The target was the PTS EIIA type-1 domain of the PTS system glucose-specific EIIBCA component from Corynebacterium glutamicum.

Target sequence: DPIFAAGKLGPGIAIEPTGNTVVAPADATVILVQKSGHAVALRLESGVELLIHIGLDTVQLGGEGFKVHVERKQQVKAGDPLITFDPEFIRSKNLPLITPVVVSN

Starting nanobody, numbered sequentially like the target: EVQLVESGGGLVQPGRSLTLSCAASGFTVSKYVMGWYRQAPGKQRELVAAIIGGGTSYADSVKGRFTISRDNAKNSIYLQMNSLRPEDTALYYCARIDFTPGLRQTTVWGQGTQVTVSS

Structure prediction before any mutation:
Amino acid sequence: DPIFAAGKLGPGIAIEPTGNTVVAPADATVILVQKSGHAVALRLESGVELLIHIGLDTVQLGGEGFKVHVERKQQVKAGDPLITFDPEFIRSKNLPLITPVVVSN
Amino acid sequence: EVQLVESGGGLVQPGRSLTLSCAASGFTVSKYVMGWYRQAPGKQRELVAAIIGGGTSYADSVKGRFTISRDNAKNSIYLQMNSLRPEDTALYYCARIDFTPGLRQTTVWGQGTQVTVSS
Repeated sequence: DPIFAAGKLGPGIAIEPTGNTVVAPADATVILVQKSGHAVALRLESGVELLIHIGLDTVQLGGEGFKVHVERKQQVKAGDPLITFDPEFIRSKNLPLITPVVVSN
Repeated sequence: EVQLVESGGGLVQPGRSLTLSCAASGFTVSKYVMGWYRQAPGKQRELVAAIIGGGTSYADSVKGRFTISRDNAKNSIYLQMNSLRPEDTALYYCARIDFTPGLRQTTVWGQGTQVTVSS
């Protein structure tokens, strides 16, 4: 679940995941999936664009520990899985799972 | 100009404490993901702590001993390091962590402050 924090990053929030799958927070179009599978951008029906970046420095995993369920231009509904990640693997690499969810437009 | 200036490093004995400071200019720290990284001799730079809005995150090796904080009035972040161990010896960097429209994490670094824990 997303957790809203006081003192937000610009227009966005950070969450600490309790599960292993990032889902669409609302009906949206996938506008970008990062090659290594650790980040995704969505355009919501409202026109808001969100970046969801799983963890910090997770690009260095080169895709290991991530399974992508979507592709660019795909329509998704709220709750549809976007990316499954392996939290134990990522933590074993001493990388934090705190996940920025940032409005990009 | 975006700048990050670290201070507070030094030589300390095991079990002692230090506070690192990072003064930022050219941007507002509360608007960004901020972090402390460290690089020990012969090792890769690693994240130690991050502060994102009201949330914080820590490397397992420092949980319970280190605390990151932010002072918005001084546009600064801090790292309180307690119960220091020789393995905490490293060059410590303040960092601003950006996310670009291509979803690439990019990082703005300070020049670092040395912490040496030795008896």

All structures and binding effects here were computed, not measured.

The first design made I52Y in the binder's CDR2 loop and Q105D in CDR3. Neither original residue had assignable contacts, because the starting nanobody could not be placed reliably on the target. With both mutations made, predicted recognition deteriorated. The variant could not be placed either, leaving no structural explanation, and the starting sequence remained the baseline.

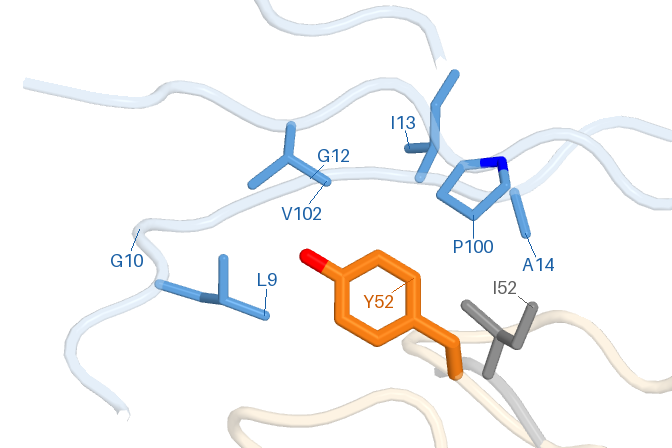
I52Y, with the old side chain in gray, the new one in orange, and target residues including Ile13, Ala14 and Pro100 in blue. Dashes in these pictures mark polar contacts in a single prediction; some don't hold up in repeat predictions, and the text doesn't count them.

Next came G55F, at a CDR2 glycine whose contacts were likewise unknown. This mutation greatly improved predicted affinity and entered the baseline. The nanobody now had a defined pose, although Phe55 only grazed the target's Ile98, too little to explain so large a gain.

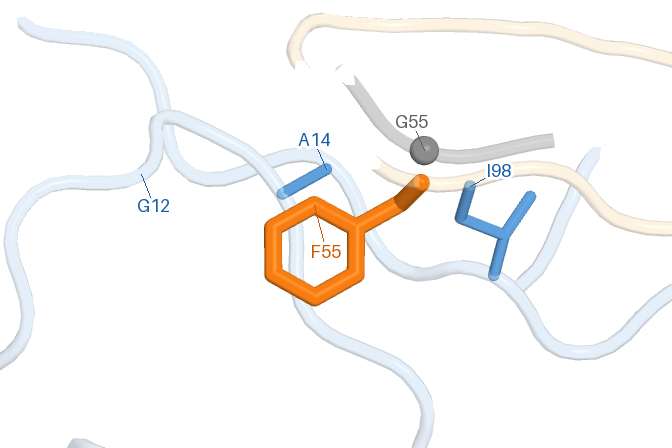
G55F beside target residues Gly12, Ala14 and Ile98.

Y32N and I52V changed a CDR1 tyrosine with no consistent contact and an isoleucine resting against the target's Ala14 and Ile98. What the pair produced was slightly tighter predicted binding, and both were kept. Val52 retained the same partners, so the smaller hydrophobic side chain apparently sufficed. Elsewhere, binder Val33 reached target Pro100 and Phe55 reached target Glu16, while Ser61 lost its hydrogen bonding to target Asn94.

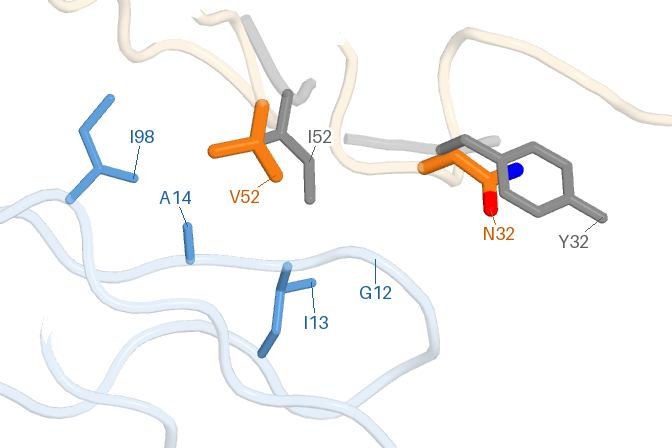
I52V and Y32N with target residues Gly12, Ile13, Ala14 and Ile98.

G102L replaced a CDR3 glycine whose backbone hydrogen-bonded to target Gln34. The variant's modelled grip loosened sharply, and it was dropped. No reliable pose remained, perhaps because the loop depended on a backbone shape that glycine adopts more easily than other residues.

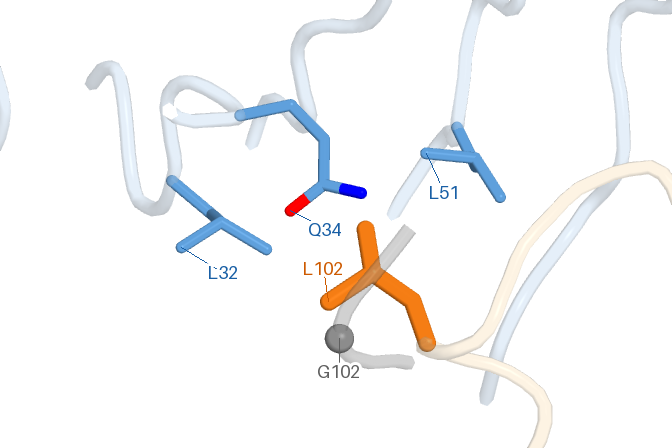
G102L near target residues Leu32, Gln34 and Leu51.

S57W changed a CDR2 serine that lay against target Ile98. The predicted effect was a tighter hold, and the mutation joined the baseline. Trp57 spread across the target's Asn94, Leu95 and Pro96, its broad ring probably covering loop surface that serine could not reach.

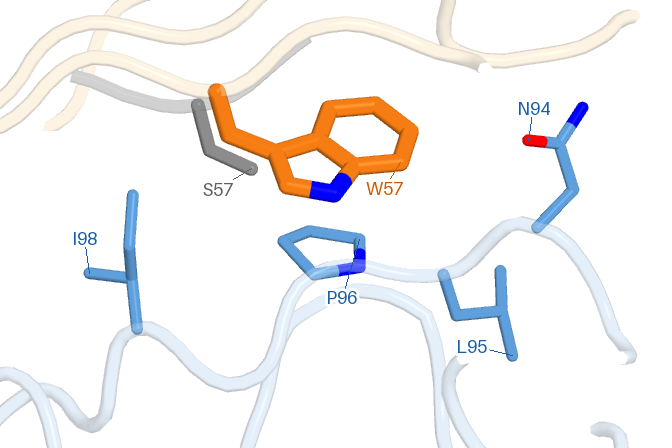
S57W with target residues Asn94, Leu95, Pro96 and Ile98.

V33I altered a CDR1 valine touching target Leu56, and T107Y a CDR3 threonine with no stable partner. Once both were made, predicted recognition improved, making this the new baseline. Ile33 nestled against target Ile13 and Pro100, Tyr107 hydrogen-bonded to target Asp57, and binder Gln105 gained contact with Leu56. Better hydrophobic fit and the new polar link may both have contributed.

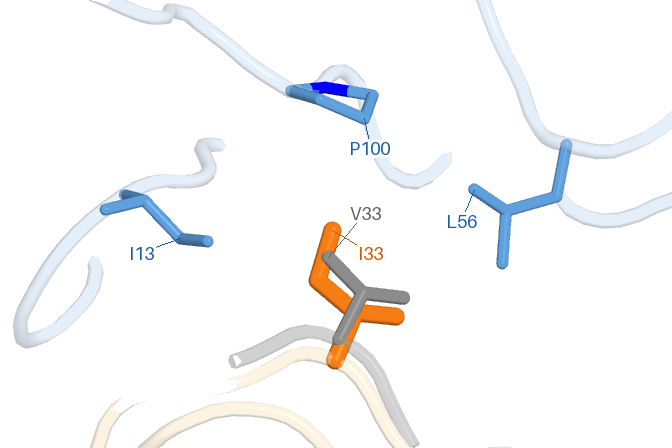
V33I among target residues Ile13, Leu56 and Pro100.

G53W put tryptophan where a CDR2 glycine had brushed target Pro11. It left predicted affinity about where it was and was not kept. Trp53 contacted target Ile3, Ala5 and Gly12 through Ala14, but binder Leu47 and Val52 lost their packing against target Leu56 and Ala14, respectively. The gains and losses may have cancelled.

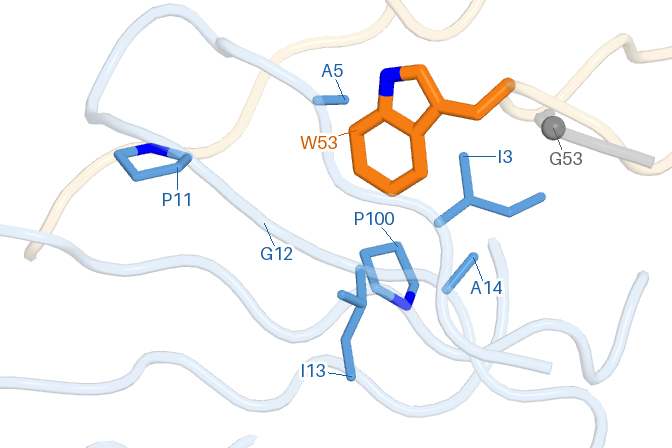
G53W with target residues including Ile3, Ala5, Pro11 and Ile13.

A59Y and F99S replaced an alanine just touching target Asn94 and a CDR3 phenylalanine seated against target His53 and Pro100. What they produced was essentially unaltered predicted binding, so the baseline stood. Tyr59 made fuller contact with Asn94, while Ser99 only skimmed target Pro100 and Val102. One mutation possibly offset the other.

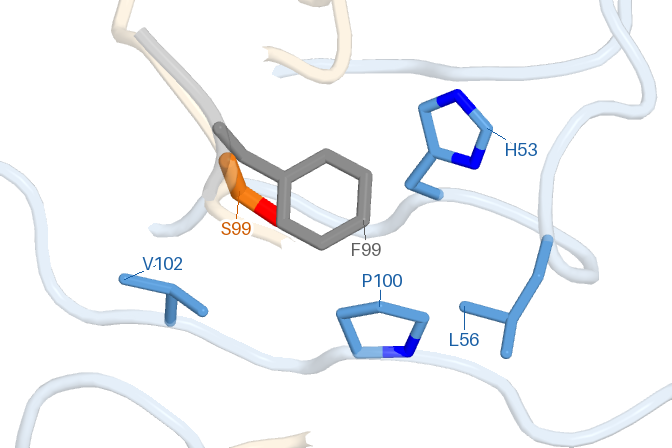
F99S beside target residues His53, Leu56, Pro100 and Val102.

F99Q changed the same phenylalanine, together with G102W at the glycine now lightly touching target Leu32 and Gln34. The predicted grip loosened greatly, and both were discarded. Gln99 kept the old partners and Trp102 reached target Leu32, Ala41, Leu51 and Ser104. However, binder Leu103 lost its Leu32 contact and its backbone hydrogen bond to Gln34. As with G102L, replacing the glycine may have disturbed the loop, though Gln99 could share the blame.

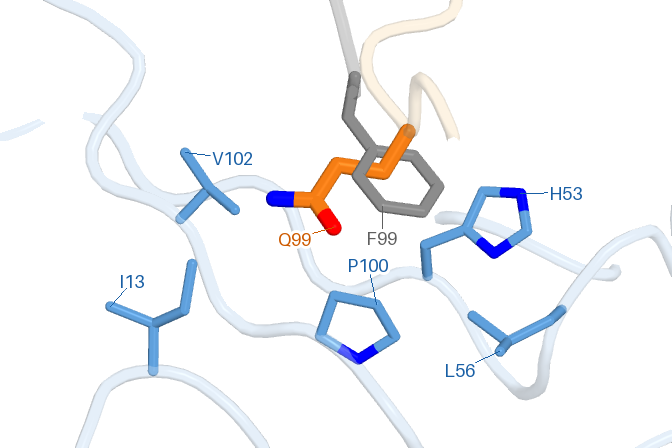
F99Q with target residues including His53, Pro100 and Val102.

N32F and V52K replaced an asparagine grazing target Ile13 and the valine against target Ala14 and Ile98. The computed effect was a looser hold, and neither was retained. Phe32 found no lasting partner, and Lys52 made only glancing contacts. A charged lysine plausibly suited this nonpolar patch poorly, but it was not tested alone.

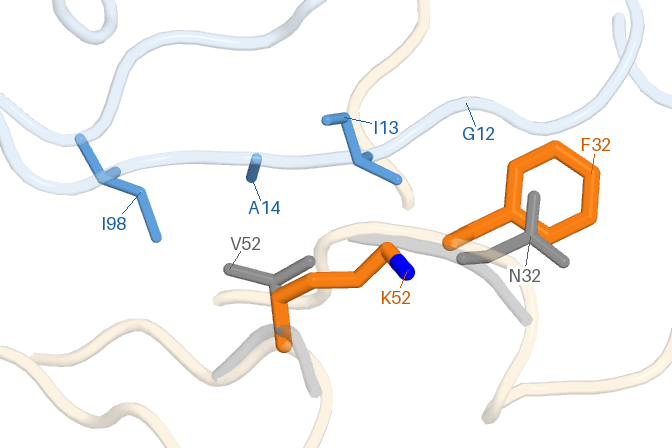
V52K and N32F near target residues Gly12, Ile13, Ala14 and Ile98.

F55S removed a ring that by now lay against target Lys8, Leu9, Gly10 and Glu16, while R104S shortened an arginine brushing target Gln34. With these mutations, predicted recognition deteriorated slightly, leaving the baseline in place. Ser104 still brushed Gln34, and Ser55 hydrogen-bonded to target Asp1, which may have partly repaid the lost packing.

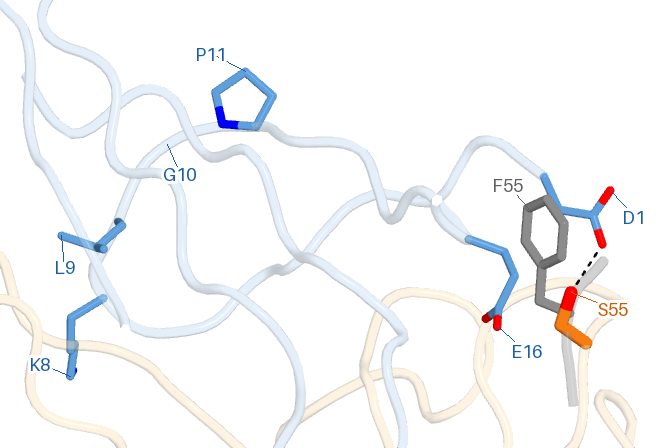
F55S with target residues including Asp1, Lys8, Leu9 and Glu16.

W57M and Y107K changed the tryptophan covering target Asn94 through Pro96 and the tyrosine bonded to target Asp57. The pair greatly weakened predicted affinity and was rejected. Met57 touched target Pro96 and Ile98, and Lys107 formed a salt bridge with Asp57. That charge pairing apparently could not make up for losing both aromatic side chains.

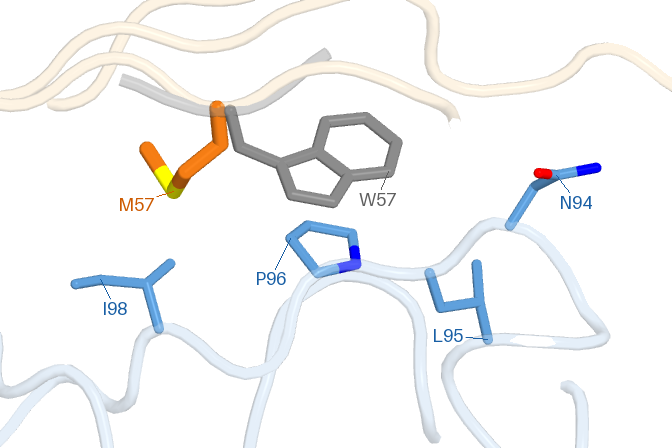
W57M beside target residues Asn94, Leu95, Pro96 and Ile98.

K31Y replaced a CDR1 lysine in faint contact with target Ile13. What resulted was much the same predicted binding, and the lysine stayed. Tyr31 made a backbone-to-backbone hydrogen bond with target Gly10, which needs no particular side chain, and packing lost by binder Leu47 and Val52 may have balanced any gain.

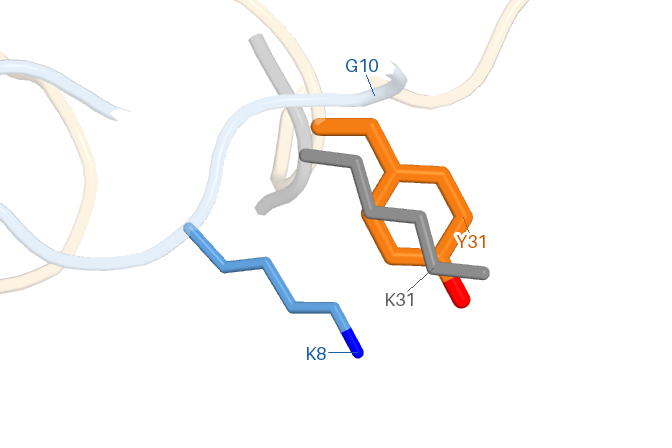
K31Y near target residues Lys8 and Gly10.

A59S changed the alanine beside target Asn94. Its companion, L103S, changed a CDR3 leucine nestled among target Leu32, Gln34, Ala39, Val40, Ala41 and Leu51, its backbone bonded to Gln34. The modelled grip loosened drastically, and the design was set aside. Ser59 contacted Asn94, but Ser103 held nothing consistently and the pose shifted. Emptying the hydrophobic pocket was the likelier cause, although the mutations were not separated.

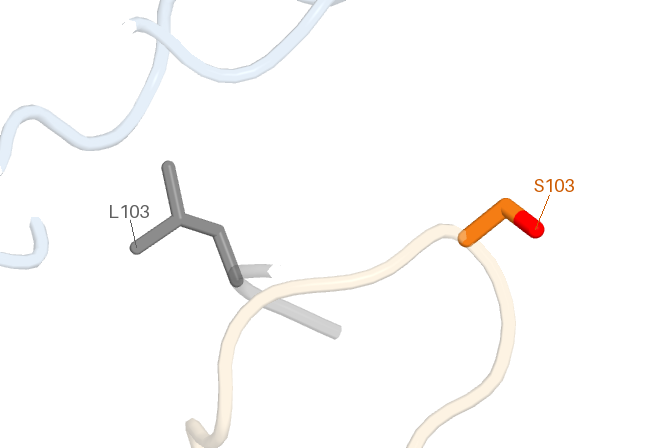
L103S, with the old binder overlaid on the new pose and no target residue near enough to draw.

F99M swapped the ring against target His53 and Pro100 for a flexible chain. The effect on the predicted hold was a loosening, so phenylalanine stayed. Met99 kept both partners and added target Ala6, but binder Ile97 and Gln105 lost packing against target Leu56 and Asp57, respectively. The rigid ring may have seated CDR3 better.

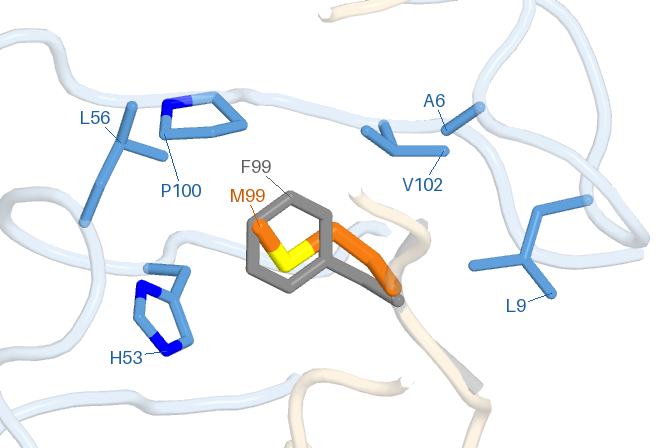
F99M with target residues including Ala6, His53, Leu56 and Pro100.

Y107N altered only the tyrosine that hydrogen-bonded to target Asp57. With asparagine there, predicted recognition deteriorated, and the baseline held. Asn107 had no persistent contact, probably being too short to reach, and binder Gln105 lost its packing against target Leu56.

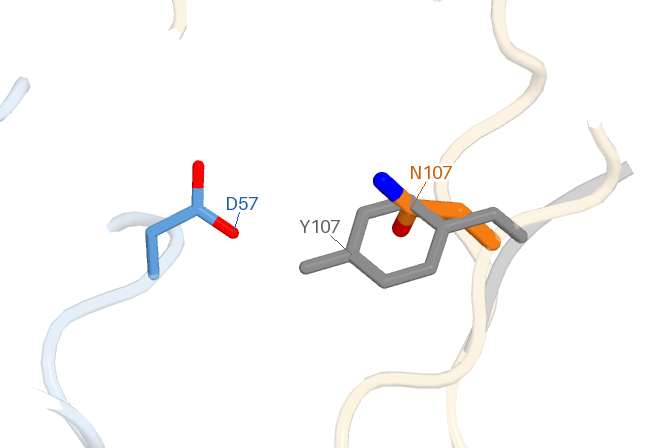
Y107N beside target residue Asp57.

The best design carried Y32N, V33I, I52V, G55F, S57W and T107Y. It had a confidently modelled interface and was predicted to bind far better than the start.

Final sequence: EVQLVESGGGLVQPGRSLTLSCAASGFTVSKNIMGWYRQAPGKQRELVAAIVGGFTWYADSVKGRFTISRDNAKNSIYLQMNSLRPEDTALYYCARIDFTPGLRQTYVWGQGTQVTVSS

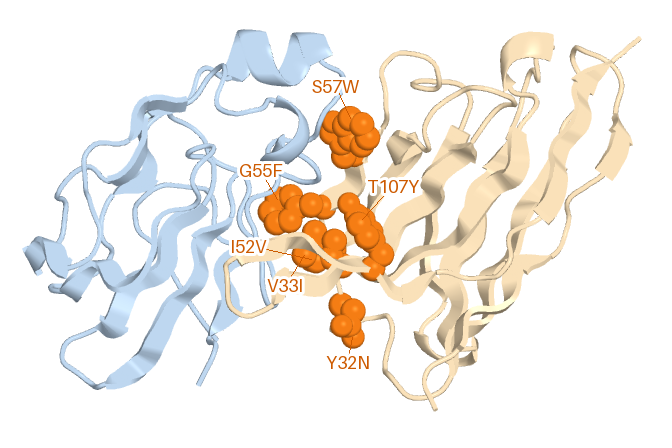
The whole final complex, with the target in pale blue, the binder in pale orange and the mutated side chains as orange spheres.

Overall, the predictions favored hydrophobic packing supported by a few polar links. In the binder's CDR3, that meant Leu103 filling the pocket around target Leu32, Ala41 and Leu51, glycine beside it at 102, and Phe99 against target His53 and Pro100. In CDR2, they favored aromatics, with Phe55 on the target's Lys8 to Gly10 loop and Trp57 on its Asn94 to Pro96 loop. Compact branched side chains suited binder positions 33 and 52, facing target Ile13 and Pro100, and Ala14 and Ile98, respectively. Target Asp57 was best served by hydrogen-bond donors with enough reach, namely binder Tyr37, Gln105 and Tyr107, while binder Leu47 and Ile97 covered neighboring Leu56.

The predictions disfavored designs with bulk at binder position 102, serine at 103, lysine or tyrosine at 52, methionine at 57 or 99, or asparagine at 107, though several of these appeared only in pairs. Extra contacts at 31 or 53 brought no clear predicted benefit and came with lost packing elsewhere.